An antibody Fv against a HicB family antitoxin

The target, a type II toxin-antitoxin system HicB family antitoxin from Longimicrobium sp.: MIYRDYTASYEFDADDGVLHGRVEGIRDIVTFEAERVEDLEREFQISVDVYLEHCARKGREPNRPGEQRKRAAS

The starting Fv: VH: QVQLQESGGGLVQPRGSLKLSCAASGFTFSDSHMNWVRQAPGKGLEWVARILTKSFNYATYYADSVRDRFTISRDDSQSMLYLQMNNLKTEDTGIYYCVREITDFIFDYWGQGTTLTVSS VL: DIQLTQSPSSLAVSAGEKVTMNCKSSQNLFESFDRQNGLAWYRQKPGQSPKLLIYWASTRESGVPDRFTGSGSGTDFTLTISSVQAEDLAVYYCKQLVGPATFGGGTKLEIK

This is the structural model for those sequences.
Amino acid sequence: MIYRDYTASYEFDADDGVLHGRVEGIRDIVTFEAERVEDLEREFQISVDVYLEHCARKGREPNRPGEQRKRAAS
Amino acid sequence: QVQLQESGGGLVQPRGSLKLSCAASGFTFSDSHMNWVRQAPGKGLEWVARILTKSFNYATYYADSVRDRFTISRDDSQSMLYLQMNNLKTEDTGIYYCVREITDFIFDYWGQGTTLTVSS
Amino acid sequence: DIQLTQSPSSLAVSAGEKVTMNCKSSQNLFESFDRQNGLAWYRQKPGQSPKLLIYWASTRESGVPDRFTGSGSGTDFTLTISSVQAEDLAVYYCKQLVGPATFGGGTKLEIK
């Protein structure tokens, strides 16, 4: 799955009984859940949109695949 | 080596105006969000205003107590931060700090401050 | 708005003693996207500007002595100074990192 340059993986979580997805290749934690495989892409896209809105509100650059969040030297 | 130097404070009558400046050096000014924080005599710290970088369209934010009276601005080519203050009130009296924000509202470097006194 | 309440408002201790001060937030400060509690601690020595001590609740800023420890999560946070020194005379402020900046009212530390 690809959305706005993000990719994700998913797996069945036997403990919860649901499909757990995670956005890959980033340091920040962006996750989503679905009860059915047909809902995964929608939940993935929502999770990315919520993450990007959060970053914009904070004035923070969103973490992208292959990047690390940085703190400038003081 | 990071330096923030505020200037422009002074004595002003109520309803008057004043513009504060902050000269920045020792870091890439254009990469940092910038803030003003004030401290009334013998009191705690109060955030006043925030301005984001160019990549966030220089978005500005204000405390409710100063909204519509104060304007934060920046000049990245000269590494300067400004605070235009209009319709000043006695409760605006205090030390005004120029503050660098490194990420996520972390205020990691503060200037020495400049003092504003609003008195009749 | 996120309100921060610090306690005690002031205290006095002898050099070498352990000091604990508290900051309570009106809202949960944990941010799941980066798994960080959005709280910082600042020290303001007499006649000086504030200086950052701790961010993300427990991460010491570079150059801050090991005797300063931040702890807590969610709504309840603590700054501990394990062995107070004379230069620790200051007012200590907490500040949230989640939304528009708010500070606690401060805790004044005096050294006997």

Binder residues are marked HC (heavy chain) or LC (light chain) and numbered sequentially along each chain; unmarked residues are the target's. The site spans a loop around Ile29, a helix carrying Val50, Tyr51, His54 and Lys58, the following Gly59 to Glu61 loop, and a basic tail from Arg69 onward. All structures and binding effects here are computed, not measured. Each mutant is built on the working design, the best so far, and compared with it.

(1) HC p.Phe56Trp + LC p.Phe33Ser. HC Phe56, in CDR-H2, lies across Gly59, Arg60 and Glu61. LC Phe33, in CDR-L1, sits against Val30, Val50, Tyr51 and His54 and makes a main-chain hydrogen bond with Ile29. In predicted binding, the pair is a step backward. The mutant cannot be placed reliably on the target. Serine probably leaves a largely hydrophobic patch uncovered, although the bulkier tryptophan may also contribute.

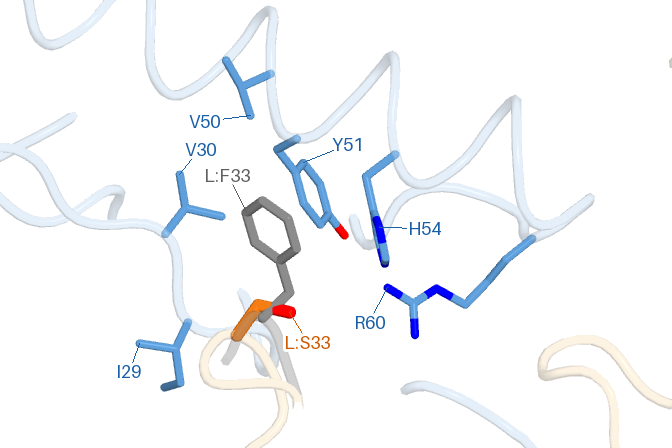
LC p.Phe33Ser overlaid on the earlier pose near Ile29, Val30, Tyr51 and His54, with the old side chain gray, the new one orange and target residues blue. The close-ups each come from a single predicted structure, whose polar contacts are dashed; the text follows the consensus of the predictions, so the two can differ.

(2) HC p.Ile102Val + LC p.Phe33His. HC Ile102, in CDR-H3, touches Arg71 and Ala72, while LC Phe33 covers the patch around Tyr51. According to the prediction, this mutant binds about as well as the working design, which stays. HC Val102 loses hold of the tail. LC His33 gives up Val50 but keeps Ile29, Val30, Tyr51 and His54, so another flat ring of similar size seems able to stand in.

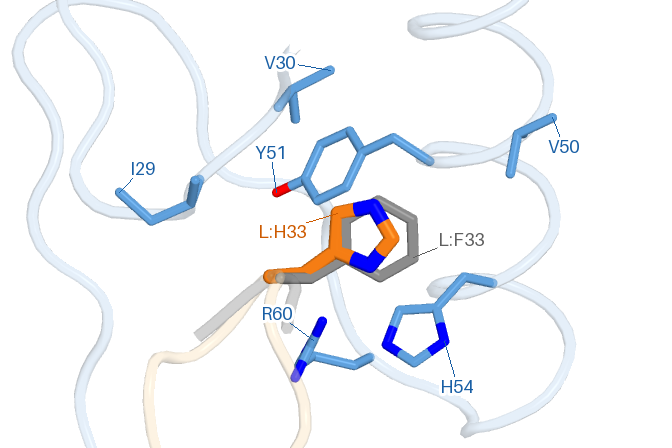
LC p.Phe33His with Ile29, Val30, Val50, Tyr51 and His54.

(3) HC p.His33Tyr + HC p.Phe105Leu. HC His33, in CDR-H1, rests on Gly59 and hydrogen-bonds to its backbone; HC Phe105, in CDR-H3, leans on Lys58. The calculation suggests poorer binding, and no trustworthy pose emerges. Tyrosine may be too long for so close an approach to the target's main chain, but its effect cannot be separated from the leucine's.

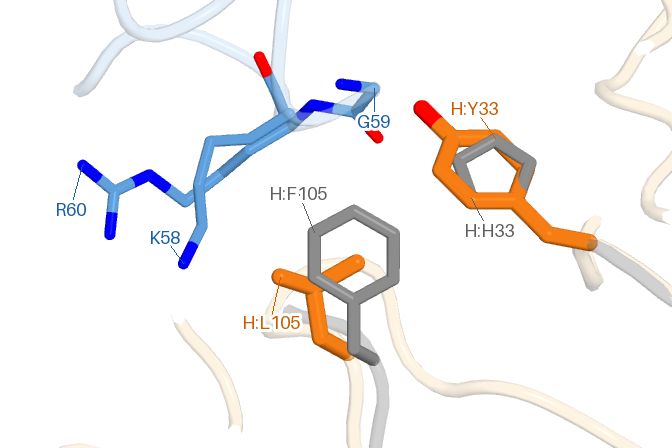
HC p.His33Tyr + HC p.Phe105Leu overlaid on the earlier pose beside Lys58, Gly59 and Arg60.

(4) HC p.His33Asn + HC p.Ile102Leu. The histidine bonds to Gly59, and the isoleucine meets Arg71 and Ala72. This mutant should bind about as avidly as the working design, and is not kept. HC Asn33 preserves the hydrogen bond, HC Leu52 takes over the packing against Gly59, and HC Leu102 makes no lasting contact. A compact polar side chain appears sufficient at HC 33.

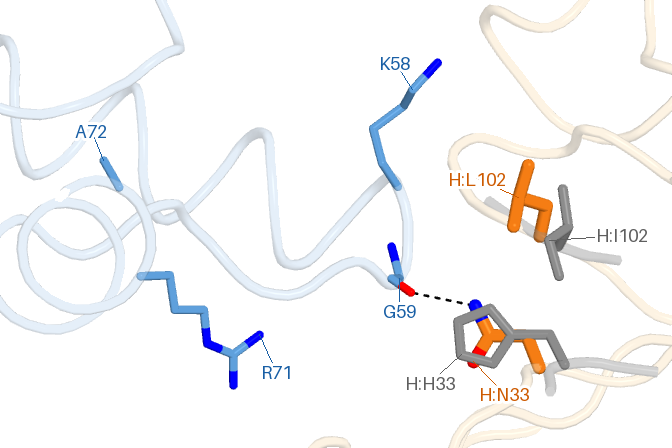
HC p.His33Asn + HC p.Ile102Leu with Lys58, Gly59, Arg71 and Ala72.

(5) LC p.Asp34Glu. This CDR-L1 aspartate forms salt bridges with Arg60 and Arg69 and lies against the latter. Introducing glutamate greatly increases the predicted affinity, and the mutant becomes the working design. LC Glu34 lets go of Arg69, keeps the Arg60 bridge, nestles against Arg60 and His54, and hydrogen-bonds to His54. The charge is unchanged, so the gain probably comes from reach: an extra methylene lets the carboxylate link the helix with the loop after it.

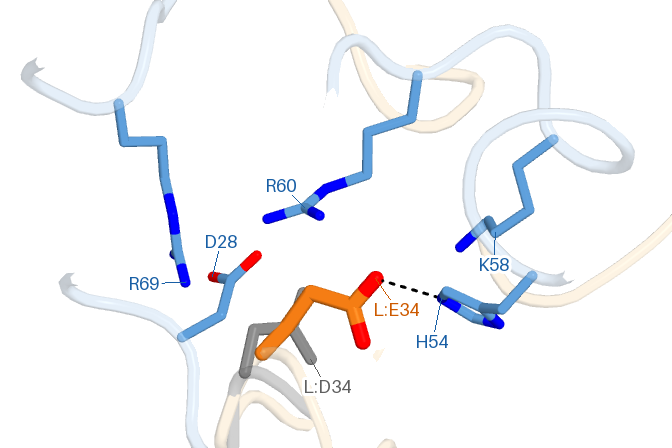
LC p.Asp34Glu with His54, Lys58, Arg60 and Arg69.

(6) HC p.Phe56Ser + LC p.Leu97His. HC Phe56 covers Gly59 to Glu61, and LC Leu97, in CDR-L3, makes a backbone hydrogen bond to Lys58. With both replaced, the binder is expected to bind far less readily. HC Ser56 falls out of contact and LC His97 only grazes Lys58, whose hydrogen bond passes to LC Val98. Stripping the ring from the loop is a plausible cause, though the histidine may share the blame.

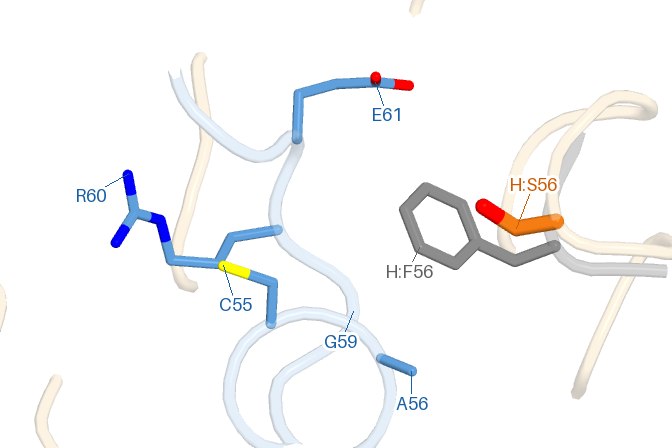
HC p.Phe56Ser with Gly59, Arg60 and Glu61.

(7) HC p.Leu52Phe. This CDR-H2 leucine only brushes Gly59. For predicted binding, the substitution is neither a gain nor a loss, and leucine stays. The new ring does settle against Gly59, and HC Asp104 comes up against Lys58. Glycine offers little surface to bury, which may be why closer packing buys nothing.

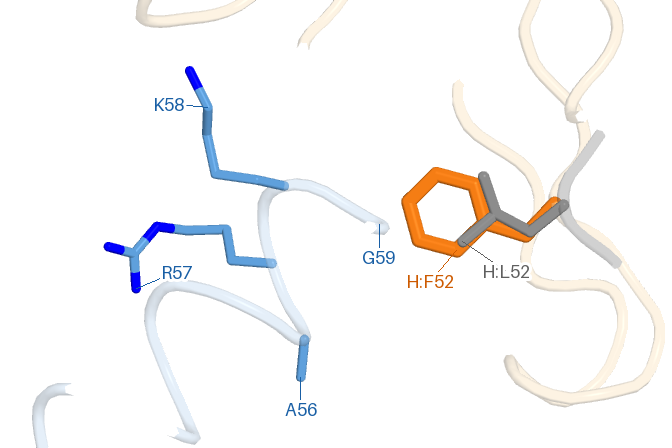
HC p.Leu52Phe with Arg57, Lys58 and Gly59.

(8) HC p.Ser32Asp + LC p.Ala101Ser. Neither residue, in CDR-H1 and CDR-L3 respectively, has a persistent contact with the target. The prediction has this mutant binding better, and both substitutions are carried forward. HC Asp32 forms a salt bridge with Arg71, which LC Glu61 relinquishes, and HC Ser55 gains a hydrogen bond to the target's Glu61. LC Ser101 stays out of contact. An acid suits the basic tail, but the aspartate is not tested alone.

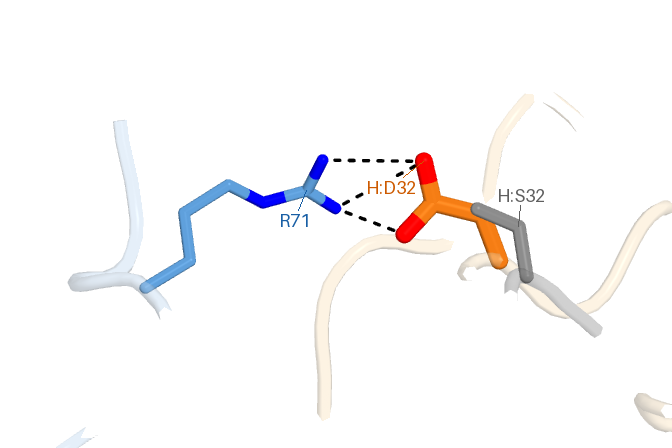
HC p.Ser32Asp with Arg71.

(9) LC p.Phe33Ser. The phenylalanine still lies against Val30, Val50, Tyr51 and His54, and this time it is the only residue changed. Modelling suggests much poorer binding. LC Ser33 keeps the main-chain hydrogen bond with Ile29 but loses all the side-chain packing. Burial of the ring therefore seems to be what counts, and its loss could well account for mutant 1.

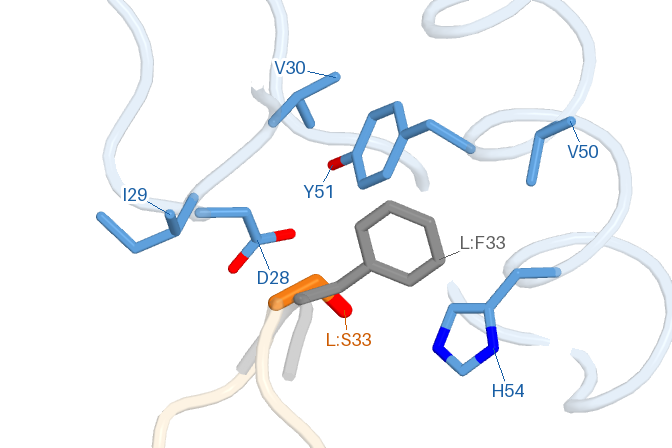
LC p.Phe33Ser with Ile29, Val30, Val50, Tyr51 and His54.

(10) LC p.Leu97Arg. The leucine engages Lys58 through a backbone hydrogen bond. The binder with arginine should bind less avidly than the working design. The bond survives, but a positive charge now sits close to Lys58, and HC Ser55 loses its bond to Glu61. Repulsion is the likely cost beside a lysine that the binder otherwise meets with an acid, LC Glu31.

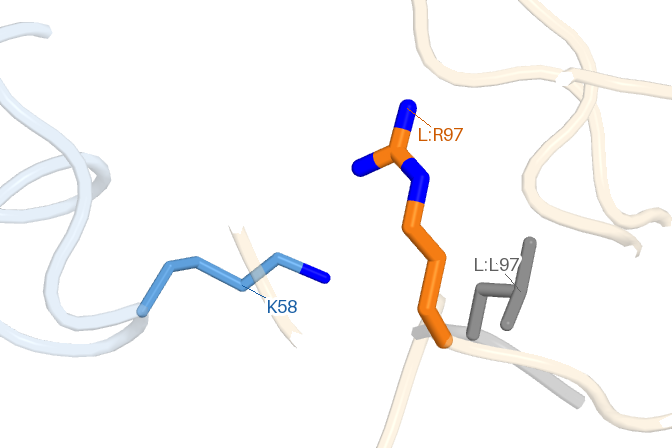
LC p.Leu97Arg with Lys58.

(11) HC p.Ile106Ser + HC p.Asp108Asn. Both are in CDR-H3, and neither touches the target consistently in the working design. Introducing the pair lowers the predicted affinity. The replacements make no lasting contacts either, but HC Asp104 loses its salt bridge with Arg60. The effect looks indirect: the original residues may help hold CDR-H3 in the shape that presents that aspartate.

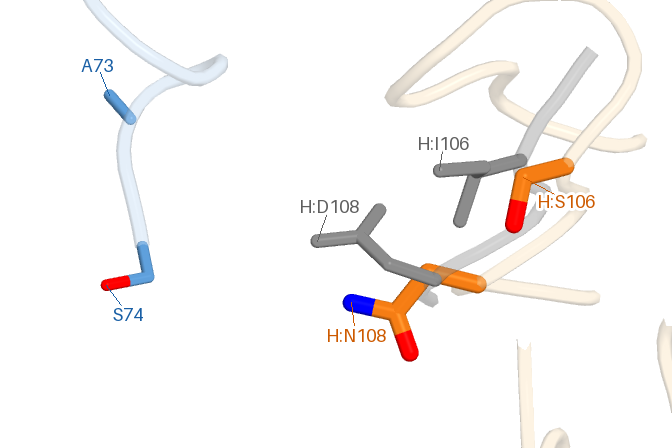
HC p.Ile106Ser + HC p.Asp108Asn with Ala73 and Ser74.

(12) LC p.Tyr55Ala + LC p.Val98Tyr. The framework tyrosine just reaches Ala73, and the CDR-L3 valine just reaches Lys58. So modified, the binder is predicted to bind less readily. LC Ala55 remains marginal, while LC Tyr98 gains packing and a backbone hydrogen bond with Arg57. HC Asp104 picks up a salt bridge to Lys58 but no longer lies against Arg60. These contacts do not clearly explain the decline.

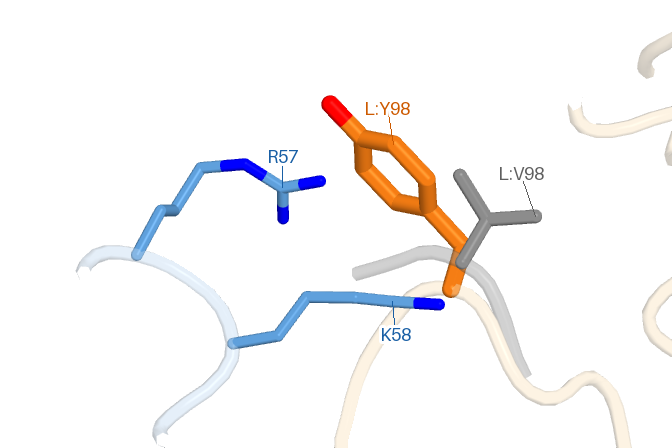
LC p.Val98Tyr with Arg57 and Lys58.

(13) HC p.Phe105Gly + LC p.Arg35Gln. HC Phe105 leans on Lys58, and LC Arg35, in CDR-L1, on Ile29. In terms of predicted binding, this is an improvement, and it becomes the working design. HC Gly105 drops out of contact, whereas LC Gln35 still rests against Ile29. No new contact explains the gain. Removing a positive charge may suit this basic site, or glycine may let CDR-H3 relax; the two cannot be told apart.

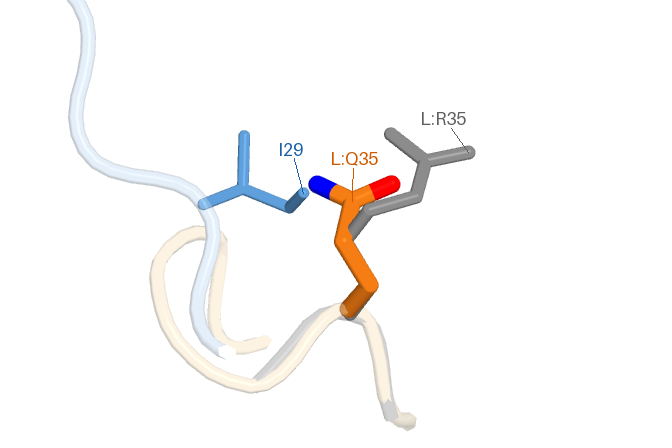
LC p.Arg35Gln with Ile29.

(14) HC p.Ile102Leu. In the working design this isoleucine now touches Ala73. According to the prediction, the mutant binds essentially no differently, and isoleucine is retained. HC Leu102 shifts to Arg71, and HC Asp32 gains a salt bridge with Lys70. As in mutants 2 and 4, the choice of aliphatic residue seems to matter little, perhaps because the tail can rearrange around it.

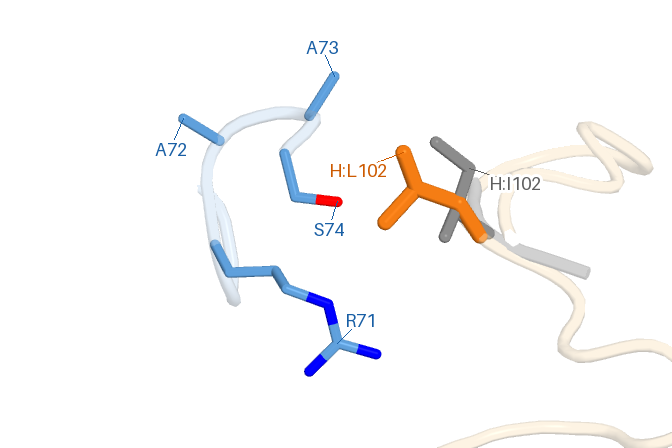
HC p.Ile102Leu with Arg71, Ala72 and Ala73.

(15) LC p.Glu31Asn + LC p.Phe33Leu. LC Glu31, in CDR-L1, forms a salt bridge with Lys58, and LC Phe33 fills the patch by Tyr51. The calculation points to much poorer binding, with no dependable pose to inspect. Asparagine cannot supply the charge, and leucine, though hydrophobic, lacks a flat aromatic face. Either loss, or both, could be responsible.

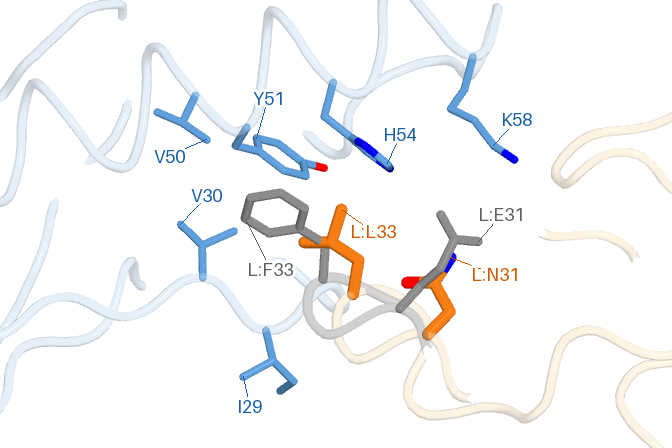
LC p.Glu31Asn + LC p.Phe33Leu with Val30, Tyr51, His54 and Lys58.

(16) HC p.Arg50Tyr + LC p.Phe33Trp. HC Arg50, in CDR-H2, hydrogen-bonds to the backbone of Lys58, while LC Phe33 sits between Val30 and the helix. This mutant should bind far less avidly, and its placement on the target is uncertain. Tyrosine may fail to reproduce the arginine's bond at the helix end, and the indole may overfill the patch, but neither is isolated here.

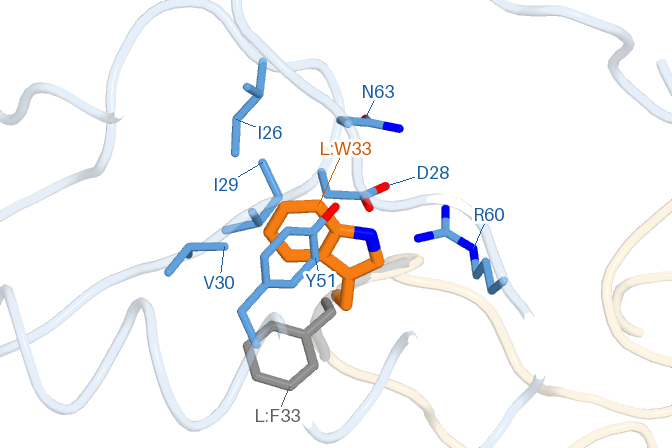
LC p.Phe33Trp overlaid on the earlier pose near Ile29, Val30, Tyr51 and Arg60.

(17) HC p.Thr103Ser + LC p.Glu31Asp. HC Thr103, in CDR-H3, touches Ala72, and LC Glu31 pairs with Lys58. Shortening both decreases the predicted affinity. HC Ser103 loses Ala72. LC Asp31 keeps the salt bridge and hydrogen-bonds to His54, but LC Glu34 loses both its bond and its packing with that histidine. The shorter acid may displace a more useful partner, although the missing threonine methyl could also count.

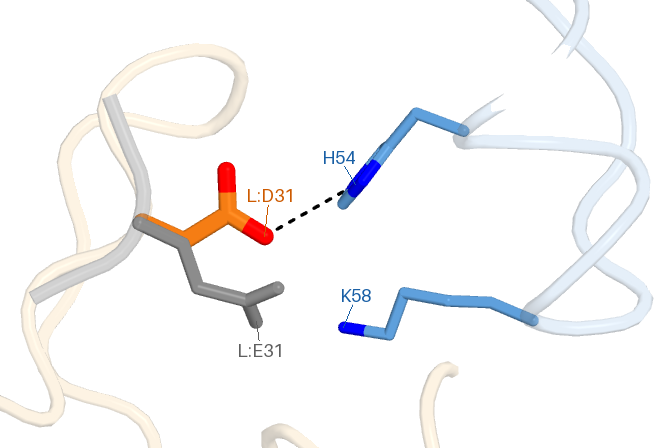
LC p.Glu31Asp with His54 and Lys58.

The best design overall is mutant 13, carrying HC p.Ser32Asp + HC p.Phe105Gly + LC p.Asp34Glu + LC p.Arg35Gln + LC p.Ala101Ser. It has a confidently modelled interface and is predicted to bind far better than the starting Fv.

Its sequence: VH: QVQLQESGGGLVQPRGSLKLSCAASGFTFSDDHMNWVRQAPGKGLEWVARILTKSFNYATYYADSVRDRFTISRDDSQSMLYLQMNNLKTEDTGIYYCVREITDGIFDYWGQGTTLTVSS VL: DIQLTQSPSSLAVSAGEKVTMNCKSSQNLFESFEQQNGLAWYRQKPGQSPKLLIYWASTRESGVPDRFTGSGSGTDFTLTISSVQAEDLAVYYCKQLVGPSTFGGGTKLEIK

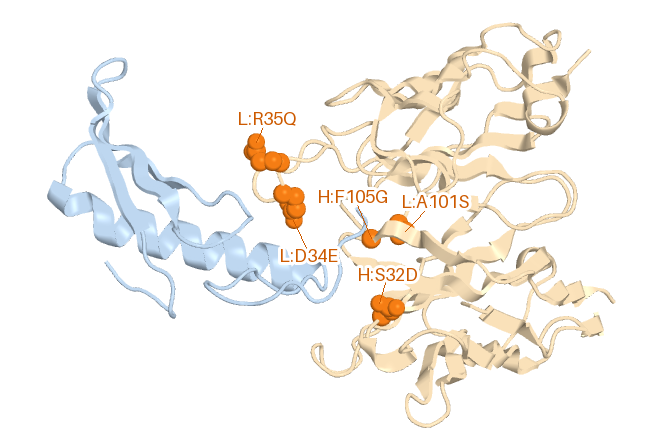
The final complex, with the target pale blue, the binder pale orange and side chains that differ from the start shown as orange spheres.

The predictions favor a binder that covers the hydrophobic patch and meets the surrounding basic residues with well-placed acids. The clearest evidence lies in CDR-L1. LC 33 wants a flat ring against Val30, Tyr51 and His54, with phenylalanine retained and histidine apparently tolerated. LC 34 wants glutamate, long enough to engage both His54 and Arg60.

With less certainty, since these were changed only in pairs, the predictions favor glutamate at LC 31 for Lys58, aspartate at HC 32 for Arg71, and phenylalanine at HC 56 over Gly59 to Glu61. The backbone at the helix end is served by arginine at HC 50 and a compact hydrogen-bonding residue at HC 33. Neutral glutamine at LC 35 with glycine at HC 105 is also favored, while HC 52 and HC 102 accept the similar hydrophobic residues tried.

The things to avoid are a small polar residue at LC 33, a positive charge at LC 97 beside Lys58, and probably any substitution that pulls LC Glu34 from His54 or HC Asp104 from Arg60.